# Designing a minibinder against a sigma-70 family RNA polymerase sigma factor from Ignavibacteriota

Target sequence: MMNDAVAFGKLIQNYRVQLYSYLHRLCGDRMTAEDLFQETLIKVWKGFKSYNERNKFSSWLFSIAHNVAVDSIRKESAKNIVHSFEDVQTIAGDNNPHKAFVEKETNELVMAAVSTLSEKQKQVFLLRQHSGMTFKEISKATNQPLNTVLGHMHYAVSGIRKKLSKEYG

Starting binder: MLEEIDELIERFKRAYLKVKDKENNGEPVEDSEVEELERLYELLLPYFMEYLAEVLREERRGGRRR

This is the structural model for those sequences.
Amino acid sequence: MMNDAVAFGKLIQNYRVQLYSYLHRLCGDRMTAEDLFQETLIKVWKGFKSYNERNKFSSWLFSIAHNVAVDSIRKESAKNIVHSFEDVQTIAGDNNPHKAFVEKETNELVMAAVSTLSEKQKQVFLLRQHSGMTFKEISKATNQPLNTVLGHMHYAVSGIRKKLSKEYG
Amino acid sequence: MLEEIDELIERFKRAYLKVKDKENNGEPVEDSEVEELERLYELLLPYFMEYLAEVLREERRGGRRR
């Protein structure tokens, strides 16, 4: 049990920032993102024992995160808070001012570009950006046809490129 | 650099439209066609996002060491 928790903690540490950033950019609200982050970790932990590496861990992790976020929109119970949020608050803090400053500016530009996207384009783009899922994996995770996922990605990339053109030439 | 990004976006678009046309015609999409889209996106996204981050962060791309 403790060795499993330590192994889980080490594995999750590699994805903590990316997972939180994904949820925050997807839902747009810090408190909601903290709740979804905690719910995701609980579900991933419950499934970790039976996870056998048939899929990439990142794909499995972010598929759960995506489904948690979508379910929370459809269910009021997803607003219930799991009370071990202190570590989440520390993650959001400025533990490394130099790195946090650079990441904050990059995040602001990404959020500005992402804000021009439709919800479906945003979901596909953010999943690919944060999880490294293949388009087929995203198709399964979002329950969308492969062609639809590809279209969302094309229009997302084109829209972001157009935004950059207006600001940088 | 932006020309390279634009070229990759255009190639992705063309590959996507082939897949879209096949689906519209009821034709199966081949694994090699999906793999090409994966390859193009794998080239595009890190380059695209890294360019944005580097322009804002500093002129030191870190690739200047040779």

All structures and binding outcomes below come from computation, and none from measurement.

## The target surface from R128 to L164

The first variant makes two replacements in the binder, Y16R and E38Y, and ranks far lower than the starting design, our incumbent. In the incumbent, Y16 on helix 1 lies against target L150, G151 and H154. E38, on helix 2, forms a salt bridge with target R128, rests against T134 and F135, and hydrogen-bonds to the F135 backbone. The variant cannot be placed reliably on the target, and either replacement could be responsible.

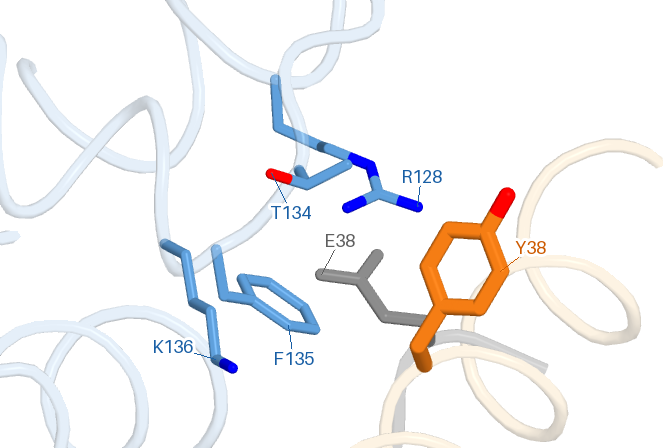
E38Y near target R128, T134, F135 and K136, with the variant laid onto the earlier pose; the old side chain is gray, the new one orange and the target's residues blue. Here and below, any dashes link polar atoms that lie close in one sampled model; the description keeps to bonds found in a majority of the models.

With F48S in helix 2, computed binding goes down sharply. The phenylalanine fits against target I160, R161 and L164, whereas the serine hydrogen-bonds to target Q129 in a shifted pose. A small polar group probably cannot replace the nonpolar bulk that seats this part of the helix.

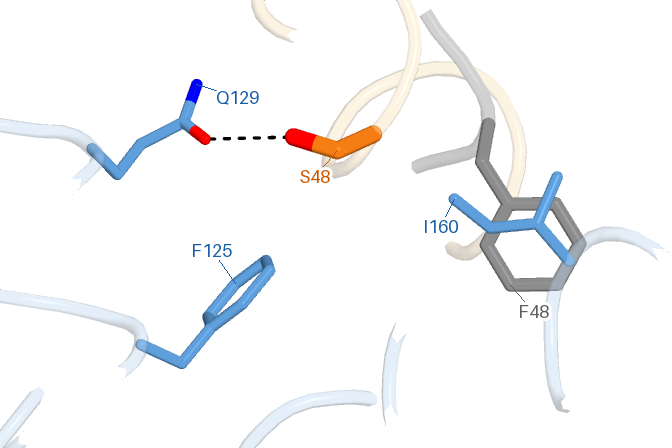
F48S with target F125, Q129 and I160, the old binder laid onto the new pose.

Predicted affinity also decreases greatly with V34A. The valine, early in helix 2, leans on target K136, while the shorter alanine only grazes target L146. Lost packing against the lysine's hydrocarbon stem may contribute, although so small a contact hardly explains the size of the drop.

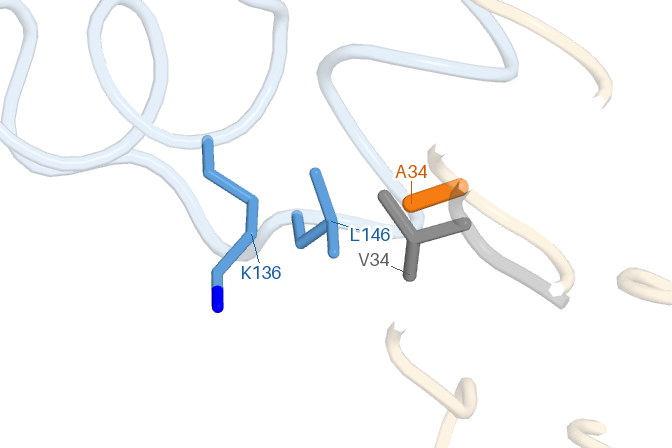
V34A beside target K136 and L146.

Combining F12Y and E42Q gives a variant that ranks much lower. On helix 1, F12 nestles among target F135, M153 and H154, which the tyrosine only brushes. On helix 2, the neutral glutamine gives up the salt bridge between E42 and target R128. Either the added hydroxyl or the missing charge could be costly.

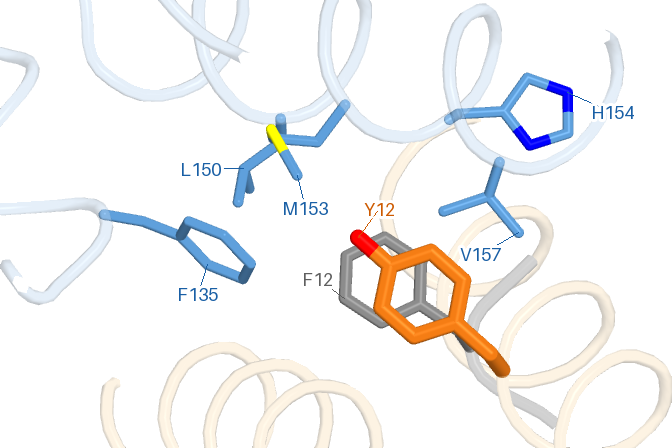
F12Y among target F135, L150, M153, H154 and V157.

F12M together with D31E leaves computed binding essentially unchanged. The methionine retains only slight contact with target H154, and the longer glutamate loses the salt bridge that D31, on helix 2, makes with target K136. Neither original interaction appears indispensable, though new contacts, such as binder Y16 with target Y155, may compensate. The starting design remains the incumbent.

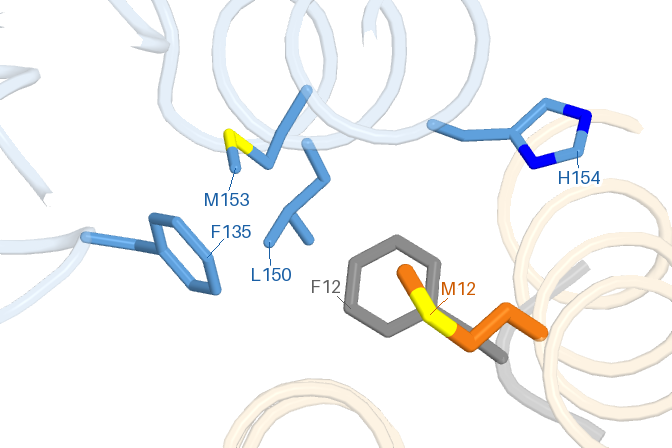
F12M with target F135, L150, M153 and H154.

## The two ends of the interface

The next variant carries E23K and L56R, and its predicted affinity decreases steeply. On helix 1, K23 still touches target N147 but lacks the hydrogen bond that E23 makes there. Late in helix 2, L56 skims target E105 and L109, while the arginine settles against E105 without a salt bridge. The lost hydrogen bond or the added positive charge may matter, but the two replacements cannot be judged separately.

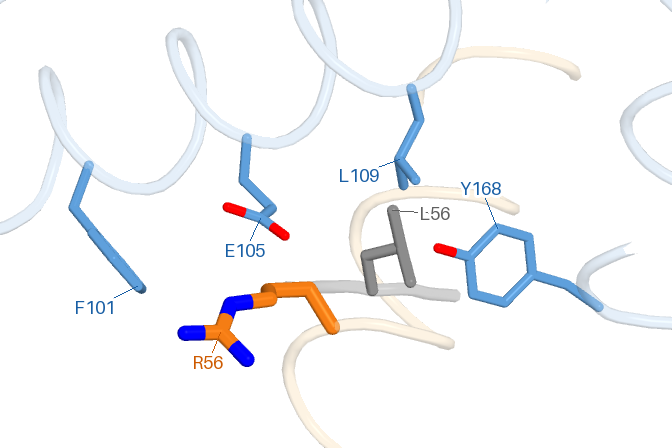
L56R near target F101, E105, L109 and Y168.

## Around target H154 and R128

A variant with F12E and Y16Q ranks about level with the incumbent and is not retained. Both aromatic rings disappear, but E12 hydrogen-bonds to target H154, while Q16 lies against that histidine and hydrogen-bonds to the target L150 backbone. Well-placed polar interactions seem able to stand in for ring packing here.

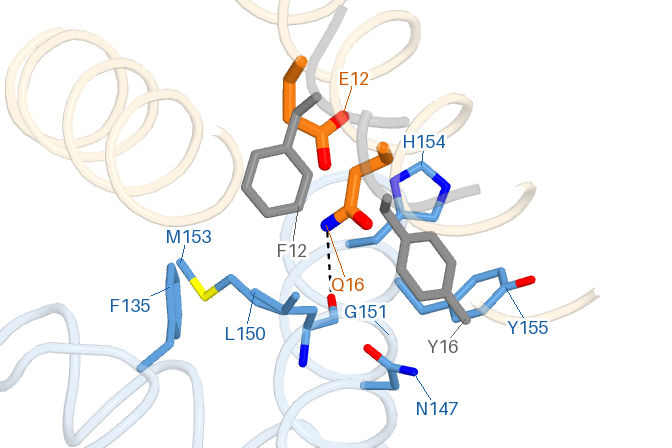
Y16Q and F12E with target F135, N147, L150, G151, M153, H154 and Y155.

E42I alone sends computed binding far down. Isoleucine cannot reproduce the glutamate's salt bridge with target R128, and no dependable binding arrangement emerges. This suggests that the charge matters, and that E42Q may have contributed to the earlier decline alongside F12Y.

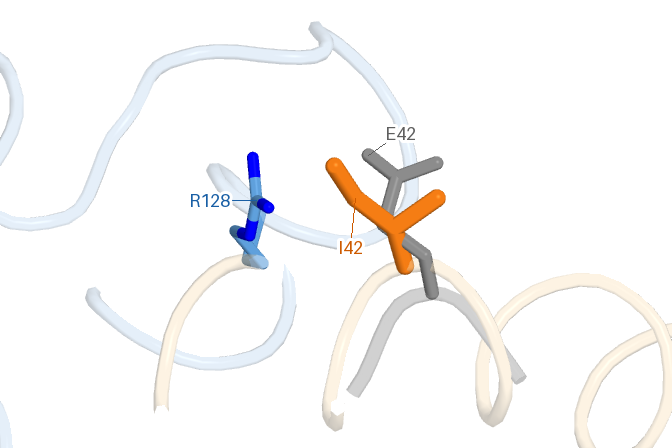
E42I and target R128.

For Y16P, predicted affinity decreases drastically. The ring that covers target L150, G151 and H154 is gone, and the binder's position becomes uncertain. Since glutamine is tolerated here in combination with F12E, the likelier problem is proline itself, which lacks the backbone NH needed for regular helical hydrogen bonding.

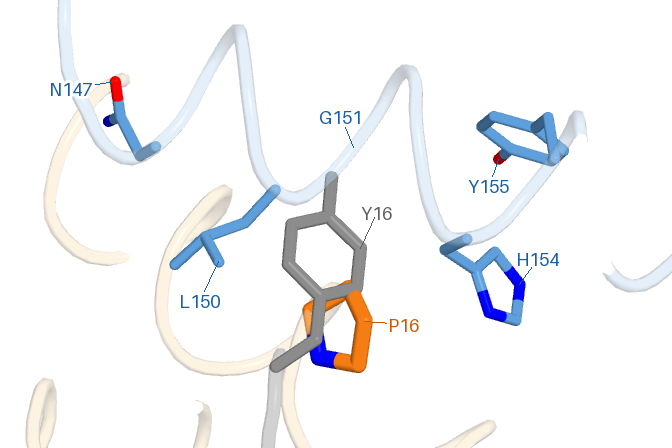
Y16P with target N147, L150, G151, H154 and Y155.

The pair E38R and L45Y ranks far below the incumbent. R38 loses the salt bridge to target R128 and the backbone hydrogen bond to F135, making only glancing contact with F135 and L150. Farther along helix 2, L45 fits against target F125 and Q129, whereas the tyrosine scarcely reaches Q129. The whole pose moves, plausibly because of charge repulsion at position 38, extra bulk at 45, or both.

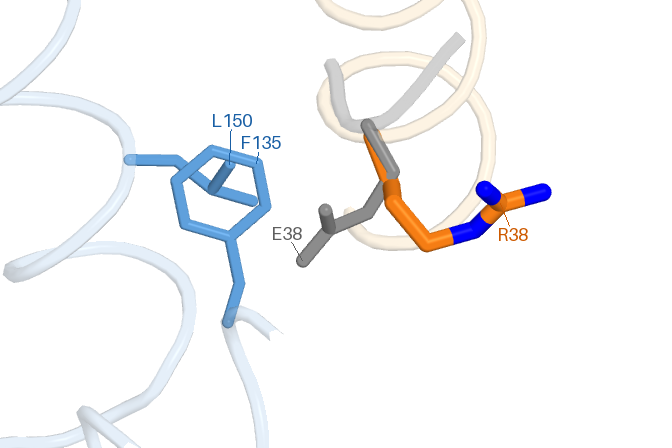
E38R with target F135 and L150, the old binder laid onto the new pose.

## The face of helix 1

When I5W accompanies Y16H, computed binding goes down heavily. The tryptophan turns a marginal contact with target R161 into a fuller one. H16 hydrogen-bonds to target N147 and stays against L150 and G151, but no longer covers H154. Meanwhile, binder E23 loses its hydrogen bond to target N147, and binder F48 its contact with target R161. The new side chains may be displacing their neighbours, though neither can be singled out.

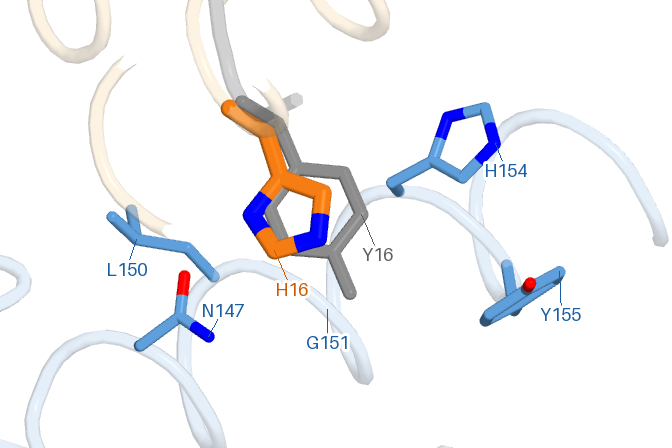
Y16H with target N147, L150, G151, H154 and Y155.

With Y16W, predicted affinity increases. The tryptophan keeps the tyrosine's contacts with target L150, G151 and H154, extends to Y155, and hydrogen-bonds to the N147 backbone. Glycine has no side chain, so G151 probably leaves room for the broad indole ring, whose NH also supplies a hydrogen-bond donor. This variant becomes the incumbent, and subsequent variants all carry W16.

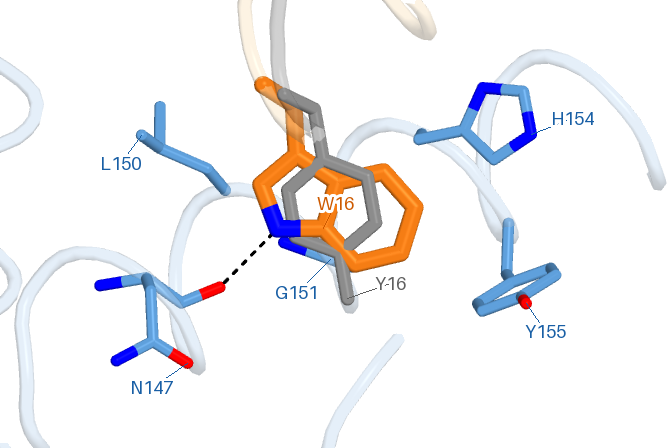
Y16W against target N147, L150, G151, H154 and Y155.

V19I, one helical turn farther on, ranks about the same as the new incumbent. Both side chains rest on target L150, and the extra carbon finds no additional partner. V19 stays.

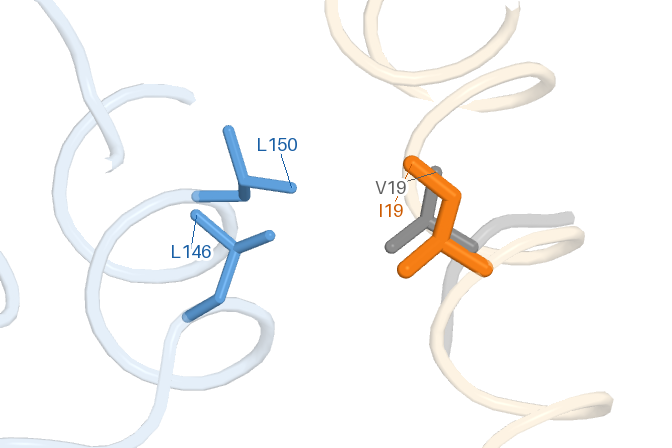
V19I near target L146 and L150.

## Around target R128 and R161

Computed binding holds roughly steady with E38D. Although shorter, aspartate preserves the salt bridge to target R128, the contacts with T134 and F135, and the hydrogen bond to the F135 backbone. Set beside the variants containing tyrosine or arginine here, this suggests that negative charge matters more than exact length. The incumbent keeps E38.

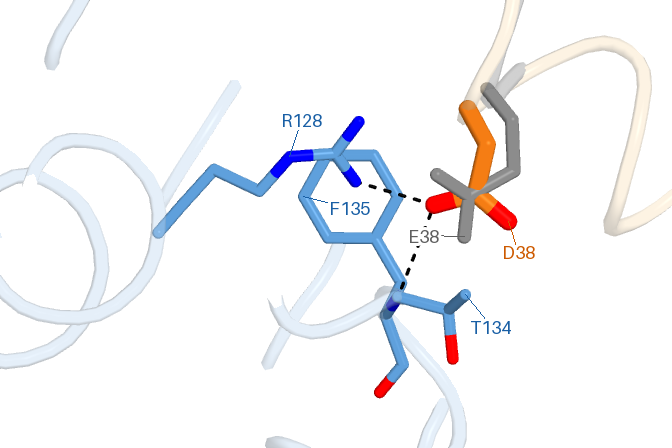
E38D with target R128, T134 and F135.

The single replacement I5H ranks far lower. The isoleucine, near the start of helix 1, makes only light contact with target R161, yet the histidine variant yields no trustworthy model of the complex. The contacts do not explain this, although both rings tried at this position occur in variants that rank poorly.

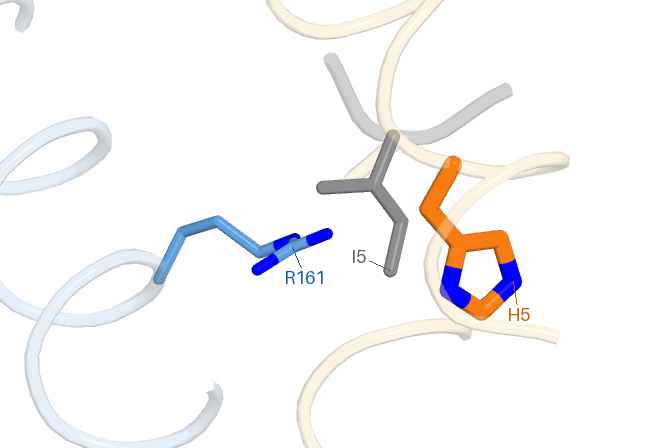
I5H and target R161.

F48M and M49H, introduced together in helix 2, rank higher than the incumbent. In that design, F48 touches target V157 and R161; the methionine keeps both and also reaches I160 and L164. M49 lies at the fringe of target T106, whereas the histidine hydrogen-bonds to it and sits against T106 and N107. A flexible nonpolar chain may fit position 48 better while supplying the bulk that serine lacks, and histidine may suit the polar patch next door. Their contributions cannot be separated, and both pass into the new incumbent.

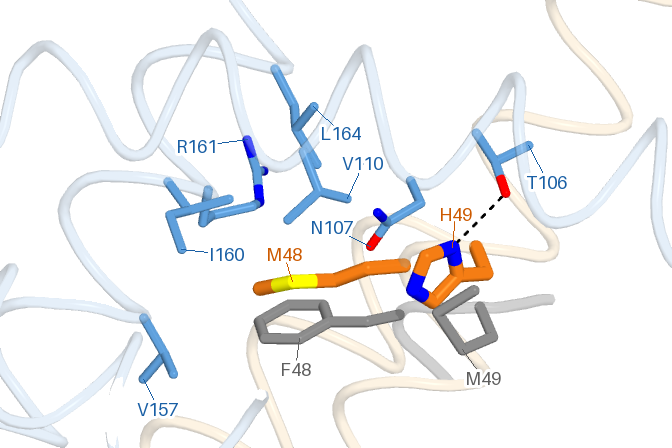
F48M and M49H with target T106, N107, V110, V157, I160, R161 and L164.

D6S produces no appreciable change in predicted affinity. The helix 1 salt bridge to target R161 becomes a hydrogen bond, and binder L2 gains contact with target S165. A neutral polar partner appears sufficient here, but the incumbent retains D6.

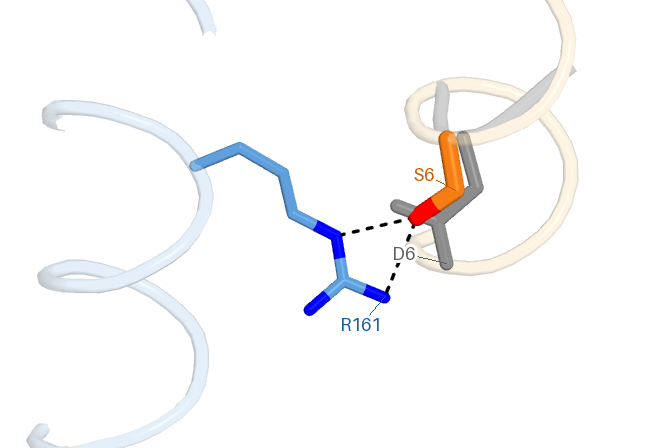
D6S and target R161.

## The complete interface

The best design carries Y16W, F48M and M49H. It ranks far higher than the starting binder, and its interface is predicted with confidence.

Final binder: MLEEIDELIERFKRAWLKVKDKENNGEPVEDSEVEELERLYELLLPYMHEYLAEVLREERRGGRRR

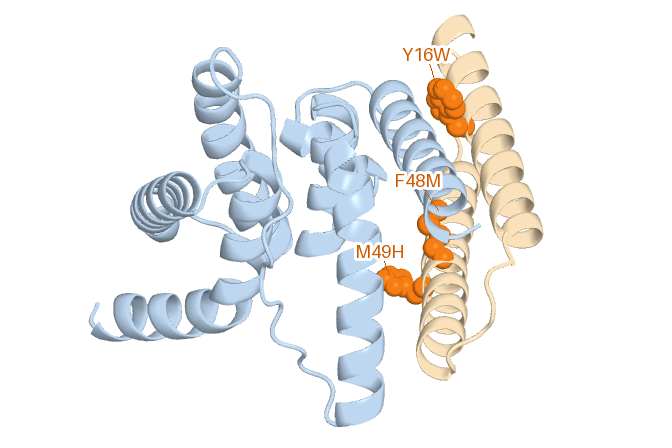
The final complex, with the target pale blue, the binder pale orange and the side chains that differ from the start as orange spheres.

The predictions favor a binder that covers the target's helical surface with nonpolar side chains and places polar partners alongside them. Binder position 16 does best with tryptophan, spread over target L150, G151, H154 and Y155. Position 48 favors a sizeable nonpolar residue against target V157, I160, R161 and L164, with methionine preferred when paired with H49 at target T106. Acidic residues at binder positions 38 and 42 are the favored partners for target R128. Binder I5 and V34 are worth keeping despite their modest contacts, while positions 6 and 19 accept serine and isoleucine, and positions 12 and 31 tolerate change in some combinations.

The predictions argue against proline at binder position 16, histidine at 5, alanine at 34, serine at 48, and removing the negative charges that face target R128.